Interviewer: The target is an IS256 family transposase from Mycoplasma aquilae: MKSLDKEGWKKSTKSYTLDATHLSVKRDGSYQKEAVHIALGISAEGYKEILAFEIYPNESANNYGDILEDIKNRGVEKVDIFITDGLAGIKDVIHRHFPEAYYQRCWVHIQRNIHSKVKRAHITEITQDIKLIYNQTDEDMAIKKFNEFLNKWKNIYPSIVRNLLSIGDDLFSFYAFPYEIRKSLYTTNLIEAFNSYIKKQLKGKKQFSTVNSAEKILITIIDSYNAKNSSRRHMGFKNI

The starting minibinder is: GMSRSEIFERLIEINEEVKEMSEKELDELYEELKELLEEAEDEGDEELQDFIQKAIFVVAEKLAGENDEIILFQIFILVQ

A model of the two together, with the target as the first chain:
């Protein structure tokens, strides 16, 4: 991480959200879409910051491993919870680098996948049923609503039910945290909003002639984003 | 049928209109988006699939009685 390499990174960060977006970059003589891997952190005080990025030819859990190692080398010792969309292998990579961190699957990505597979006649009902799972006051009630959901839908959408069961406890990790911050912990909305900010700042630039030129522009965009957010606390943290 | 650029232009129109759509209009839009998703899947266009899934999510949220403006913003930045 080039221009994001700042002294004084906090030893303890409340949460990290990991995600990737894509840019067209010339590498070894040809253009291809490459993955910008991004780590967005939220401090215990509620300030958000893009902490690391790196461009690789593809998105992979091993690439996030390199980013997490760099973050540790900069002085981060503890992360309370990680939120991801479930990229294959990413939970194991996170566990190897931060074995005490909670791991949360993003409910927004889960809902998008469910909605793409569900008939129109069921959309309203299944959407409301899903929201009951993550909008409870405590985990025990959430698990009760989850079991009701599974039983209700298992014969109609068995593949959806099997997928949710395979995710398991990673659906509920955010319930270990104060109510006021839970929404920021079960979604990747903040990093997706940042990905949208990147694309807006690029203003239709479709290709970069080198990886280095893409990195320089991203550093500028990230520095501007971080500067705007240094004096503004994320909602929910105001009440902590 | 529609080209990639035509689909993105349609997604822009949807974002501008979706807040004011009736339930009947949302029903028709839902079916339209599902058809576009099948076309994107047949072409192997993973980026377009992702945006169409985001649009379907917005429609599903509206049909379920929710208005999350953060979700609406995420549809539109990639059309530039």
């Amino acid at each position: 991480m080039k221009s994001l390499d700042k002294e004084g990174w906090k030893k303890s960060t409340k949460s990290y959200t990991l995600d990737a977006t894509h840019l067209s970059v010339k590498r070894d003589g040809s253009y291809q879409k490459e993955a910008v891997h991004i780590a967005l952190g939220i401090s215990a005080e509620g300030y958000k910051e893009i902490l690391a990025f790196e461009i690789y030819p593809n998105e992979s859990a091993n690439n996030y491993g390199d980013i997490l190692e760099d973050i540790k080398n900069r002085g981060v010792e503890k992360v309370d919870i990680f939120i991801t969309d479930g990229l294959a292998g990413i939970k194991d990579v996170i566990h190897r680098h931060f074995p005490e961190a909670y791991y949360q699957r993003c409910w927004v990505h889960i809902q998008r996948n469910i909605h793409s597979k569900v008939k129109r006649a069921h959309i309203t009902e299944i959407t409301q049923d899903i929201k009951l799972i993550y909008n409870q006051t405590d985990e025990d009630m959430a698990i009760k609503k989850f079991n009701e959901f599974l039983n209700k839908w298992k014969n109609i959408y068995p593949s959806i039910v099997r997928n949710l069961l395979s995710i398991g406890d990673d659906l509920f990790s955010f319930y270990a945290f104060p109510y006021e911050i839970r929404k920021s912990l079960y979604t990747t909305n903040l990093i997706e909003a940042f990905n949208s900010y990147i694309k807006k700042q690029l203003k239709g630039k479709k290709q970069f002639s080198t990886v280095n030129s893409a990195e320089k522009i991203l550093i500028t965009i990230i520095d501007s984003y971080n500067a705007k957010n240094s004096s503004r606390r994320h909602m929910g943290f105001k009440n902590i | 049928g529609m080209s990639r650029s035509e689909i993105f232009e349609r997604l822009i129109e949807i974002n501008e209109e979706v807040k004011e759509m009736s339930e009947k209009e949302l029903d028709e839009l839902y079916e339209e988006l599902k058809e576009l998703l099948e076309e994107a899947e047949d072409e192997g266009d993973e980026e377009l699939q992702d945006f169409i899934q985001k649009a379907i999510f917005v429609v599903a949220e509206k049909l379920a009685g929710e208005n999350d403006e953060i979700i609406l913003f995420q549809i539109f930045i990639l059309v530039q």

Designer: All structures and binding effects here are inferred by computation, not observed.

Interviewer: The first design makes E61D and L63E. Binder Glu61 hydrogen-bonds to target Gln111 and salt-bridges to Lys131; binder Leu63 lies against target Arg120, its backbone bonding to Thr124. What is the impact?

Designer: Predicted binding strength decreases, and no reliable pose emerges. Aspartate may be too short, or glutamate may spoil a hydrophobic contact. The start remains the parent.

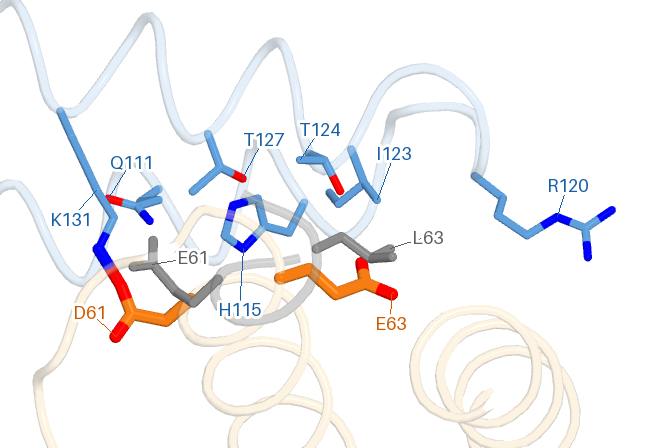
E61D and L63E near target Gln111, Arg120 and Lys131, with old side chains gray, new ones orange and target residues blue. Only one of the repeated predictions is pictured each time, with dashes for its possible hydrogen bonds; the text follows the consensus of the predictions, so the two can differ.

Interviewer: Binder Tyr30 rests on target Arg120 and Ile123 and hydrogen-bonds to the backbone of His115 and Val118; binder Glu31 grazes Arg120. Would Y30F with E31K compromise the hold?

Designer: Unlikely; the predicted hold tightens greatly, making this the parent. Phe30 keeps the packing without the hydrogen bonds, and Lys31 has no stable partner. The site may prefer a purely nonpolar ring, though either mutation could be responsible.

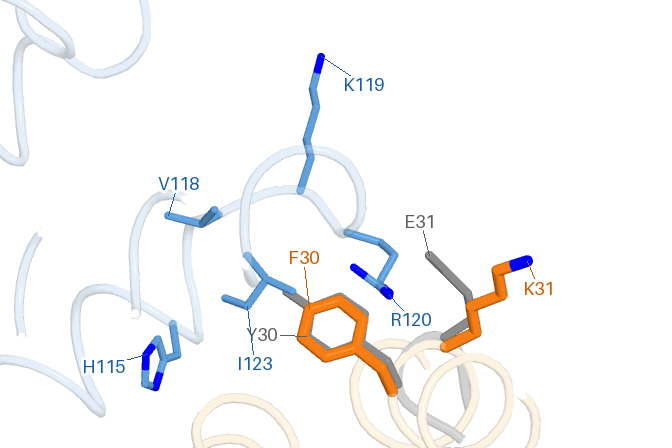
Y30F and E31K beside target His115, Val118, Arg120 and Ile123.

Interviewer: Binder loop residues Ile71 and Phe73 make no lasting target contact. Is binding better or worse after I71D and F73Y?

Designer: Neither, it is predicted to be similar, so the parent stays. The replacements also find no partner, which probably explains it.

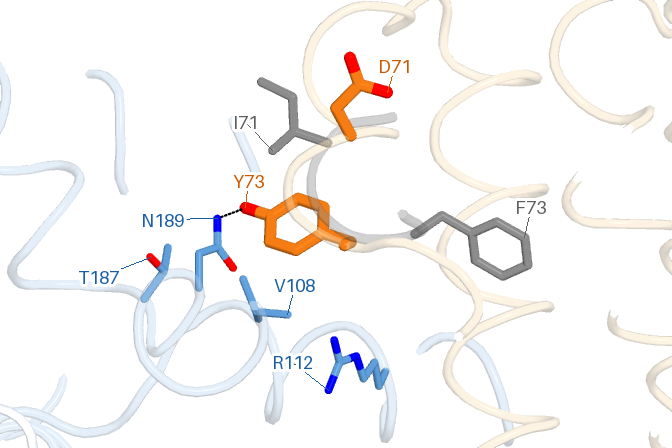
F73Y and I71D with target Val108, Arg112, Thr187 and Asn189.

Interviewer: Binder Ala64 sits against target Thr127, and binder Leu78 against target Lys199. If we introduce A64R and L78I, should we expect improvement?

Designer: No, expect a steep decline, with no dependable pose. Arginine may be too bulky for alanine's place against the target helix, although L78I could contribute. Both are dropped.

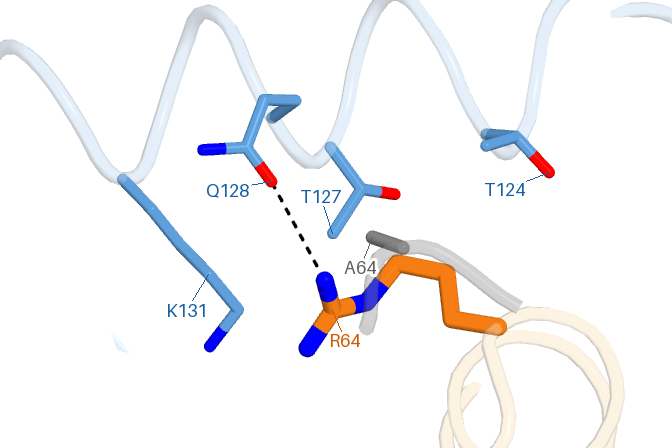
A64R near target Thr124, Thr127, Gln128 and Lys131.

Interviewer: Binder Phe57 covers target Val108, Gln111, Arg112 and His115, while binder Phe73 has no steady partner. What do F57H and F73Y do?

Designer: Predicted binding strength increases, giving a new parent. His57 still meets Gln111 and Arg112 and now hydrogen-bonds to His115; Tyr73 only brushes target Asn189 and Glu192. A small polar ring plausibly suits these polar neighbors.

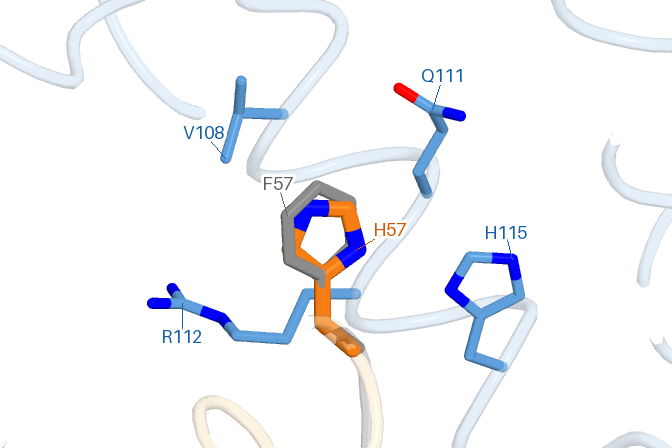
F57H among target Val108, Gln111, Arg112 and His115.

Interviewer: Binder Ala60 nestles against target His115 and Ile123, and binder Glu61 still reaches target Gln111 and Lys131. Would A60E with E61D compromise the hold?

Designer: Yes, likely severely, so the parent stands. The model cannot place the binder with confidence. Alanine's space probably cannot take a larger, charged group, but E61D clouds the attribution.

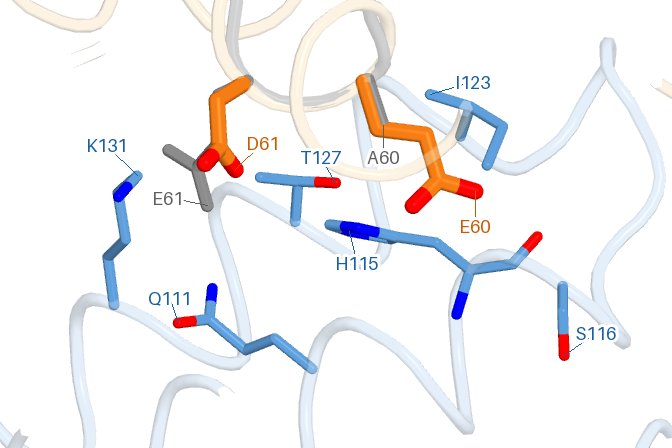
E61D and A60E, overlaid on the parent's pose, near target Gln111, His115, Ile123 and Lys131.

Interviewer: Binder Glu69 skims target Lys183, and binder Phe76 has no consistent contact. Better or worse after E69S and F76H?

Designer: Neither; the prediction is similar, and we keep the parent. Neither new side chain settles on the target, so these loop positions seem to contribute little.

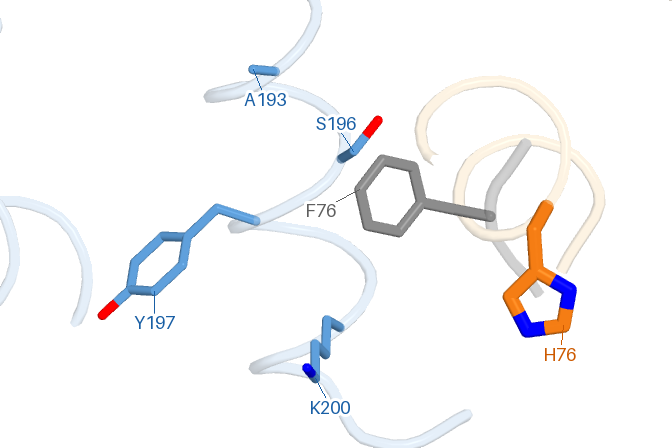
F76H near target Ala193, Ser196, Tyr197 and Lys200.

Interviewer: Binder His57 bonds to target His115, and binder Gln74 grazes target Ser196. Should we expect improvement from H57K and Q74Y?

Designer: No, expect a decline; both are discarded. Tyr74 remains marginal. Lys57 lies along target Val108, Gln111 and Arg112 but loses the His115 bond, and binder Glu61 loses its polar contacts. The missing bond, or positive charge beside Arg112, may be the cost.

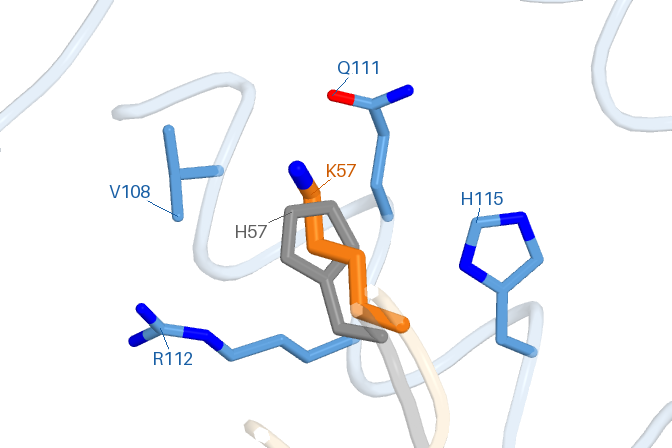
H57K beside target Val108, Gln111, Arg112 and His115.

Interviewer: Binder Lys54 leans on the like-charged target Arg112, which binder His57 touches along with Gln111 and His115. What is the impact of K54W and H57Y?

Designer: Computed binding strength decreases, leaving the parent in place. Trp54 spreads over target Val108, Arg112 and Glu192, and Tyr57 recovers phenylalanine's contacts but lacks the His115 hydrogen bond. Broader packing apparently does not compensate.

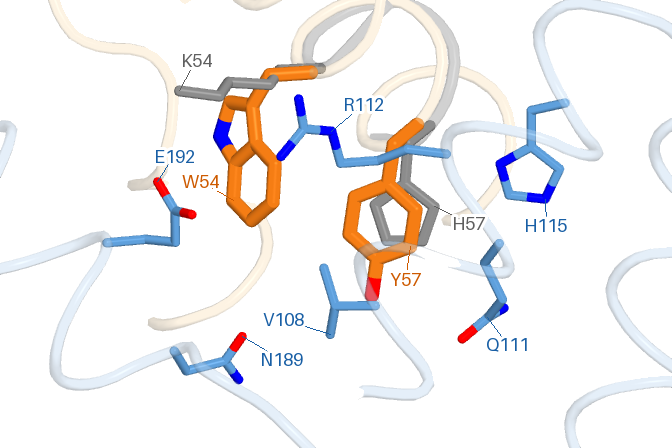
H57Y and K54W with target Val108, Arg112, His115 and Glu192.

Interviewer: Binder Glu47 salt-bridges to target Lys33, and binder Leu63 rests on target Arg120 and Ile123. Would E47Q with L63E compromise the hold?

Designer: Yes, the predicted loss is large, and neither is kept. Gln47 retains a hydrogen bond to Lys33, and Glu63 trades its packing for a salt bridge to Arg120. Both designs containing L63E decline, suggesting that nonpolar contact matters more there, though neither isolates it.

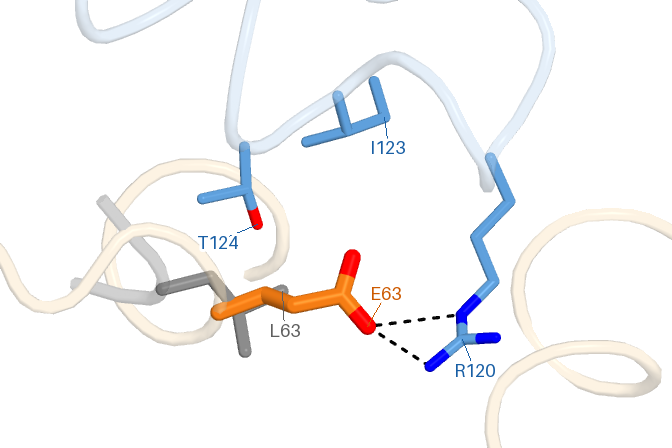
L63E beside target Arg120, Ile123 and Thr124.

Interviewer: Binder Asp68 and Gln80 lightly touch target Lys183 and Lys206, respectively. Better or worse after D68Q and Q80D?

Designer: Neither, modelled binding is similar, so the parent stays. Gln68 brushes target Lys131 and Asp80 target Lys33, presumably swapping one faint contact for another.

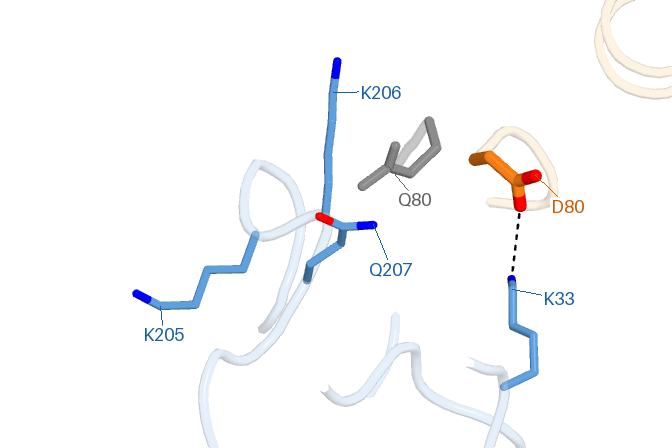
Q80D near target Lys33, Lys205, Lys206 and Gln207.

Interviewer: Binder Ile71 and Tyr73 graze target Asn189, with Tyr73 also near Glu192. Should I71D and Y73F improve things?

Designer: No, expect no meaningful change; the parent is retained. Both positions lose their light contacts. Since undoing F73Y seems harmless, F57H probably supplied the earlier gain.

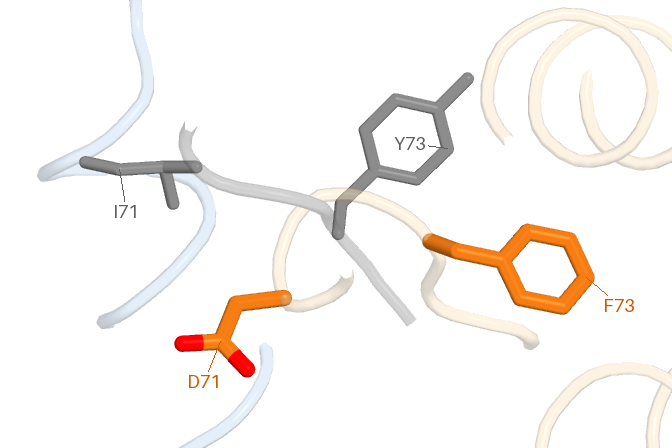
Y73F and I71D, with the parent overlaid on the new pose and no target residue close enough to draw.

Interviewer: Binder Lys34 hydrogen-bonds to the backbone of target Ser116 and Val118, while binder Phe76 has no fixed partner. What do K34F and F76S do?

Designer: Predicted binding strength falls sharply, so both are dropped. Phe34 merely rests on Ser116, and Ser76 stays unengaged. Lysine's amine can donate hydrogen bonds to carbonyls at the end of a target helix; phenylalanine cannot, which is the likelier cause.

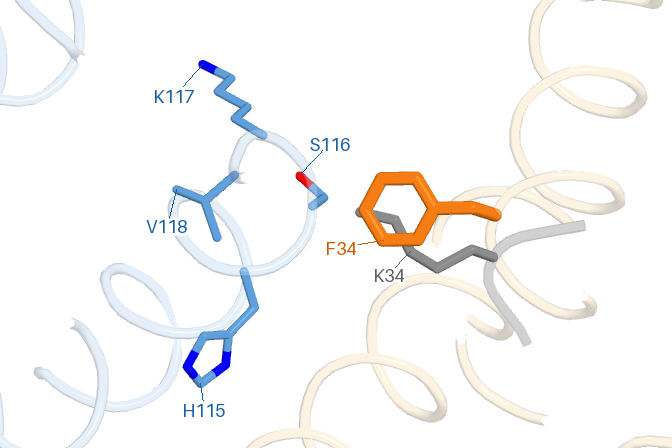
K34F beside target His115, Ser116, Lys117 and Val118.

Interviewer: Binder Glu61 pairs with target Gln111 and Lys131, and binder Gln74 skims target Ser196. Would E61M with Q74E compromise the hold?

Designer: Unlikely; the modelled hold tightens, and this becomes the parent. Met61 gives up both polar contacts and lies against target His115, while Glu74 stays peripheral. A long nonpolar chain may offer more than an exposed salt bridge, though Q74E could also help.

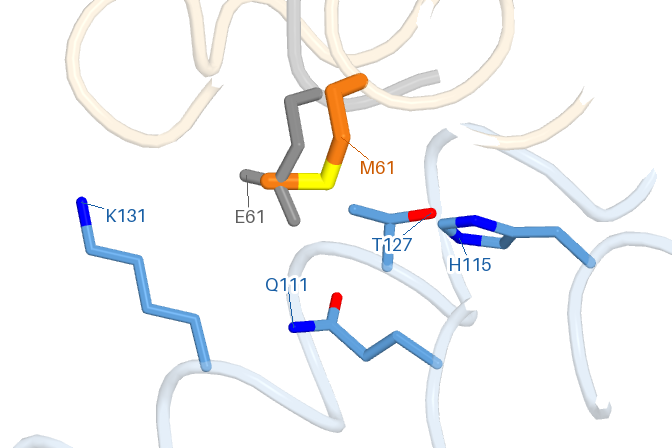
E61M among target Gln111, His115, Thr127 and Lys131.

Interviewer: Binder Gln53 touches target Ser116, and binder Asp68 just reaches target Lys183. Better or worse after Q53E and D68Y?

Designer: Neither, predicted binding is similar, and the parent holds. Glu53 keeps Ser116 and also meets target Arg112, without a salt bridge; Tyr68 finds no partner. Glutamate probably fills the space much as glutamine does.

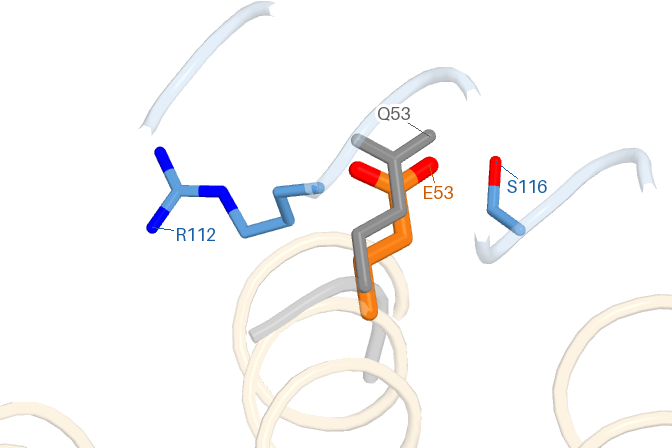
Q53E beside target Arg112 and Ser116.

Interviewer: Binder His57 still contacts target Gln111, Arg112 and His115, and binder Ile71 now sits on target Asn189. Should H57L and I71D bring improvement?

Designer: No, expect a large decline and no trustworthy pose, so neither is kept. Leucine lacks both the ring and the hydrogen bond. I71D was tolerated before, which points to H57L, although Ile71 now has more contact to lose.

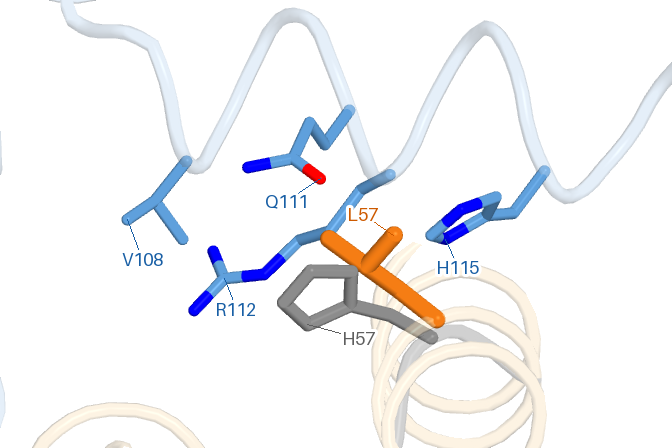
H57L, overlaid on the parent's pose, among target Val108, Gln111, Arg112 and His115.

Interviewer: Binder Glu23 salt-bridges to target Arg120, and binder Gln53 rests on target Ser116. What is the impact of E23Q and Q53E?

Designer: Computed binding strength is essentially unaffected, so the parent stays. Glu53 keeps Ser116, while Gln23 disengages. That bridge may be dispensable because binder Asp27 also pairs with Arg120.

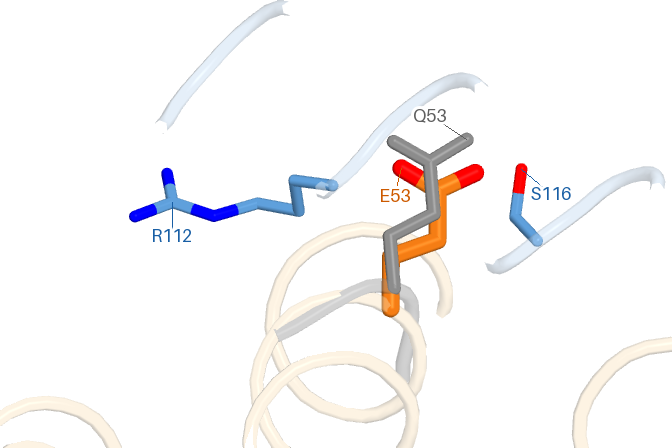
Q53E near target Arg112 and Ser116.

Interviewer: Which design is best overall?

Designer: The one carrying Y30F, E31K, F57H, E61M, F73Y and Q74E, predicted to bind far better than the start, with a confidently modelled interface: GMSRSEIFERLIEINEEVKEMSEKELDELFKELKELLEEAEDEGDEELQDFIQKAIHVVAMKLAGENDEIILYEIFILVQ

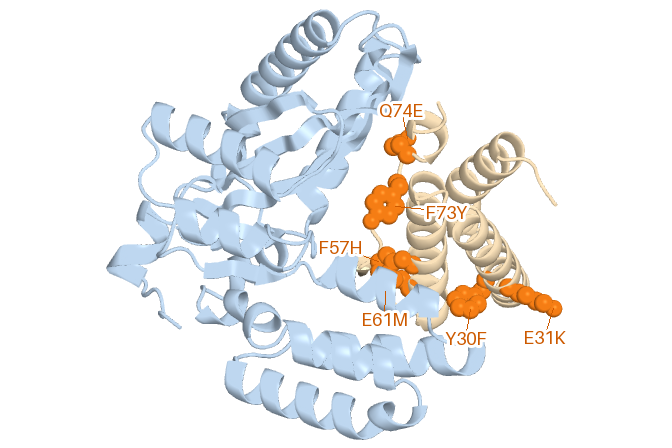
The final complex, with the target pale blue, the binder pale orange and side chains that differ from the start as orange spheres.

Interviewer: What does this target want from a binder?

Designer: The predictions favor a close fit by the binder's second and third helices around target His115, Arg120 and Ile123. On the binder, that means nonpolar packing from Phe30, Met61 and Leu63, small alanines at 60 and 64, and hydrogen bonds from Lys34 to the target backbone and from His57 to target His115. Most loop changes tried make little predicted difference.

The predictions disfavor large charged residues at 60 and 64, glutamate at 63, aspartate at 61, phenylalanine at 34, and lysine, tyrosine or leucine at 57. Because mutations come in pairs, each preference is an inference, but fit appears to count for more than extra charge pairing on this basic surface.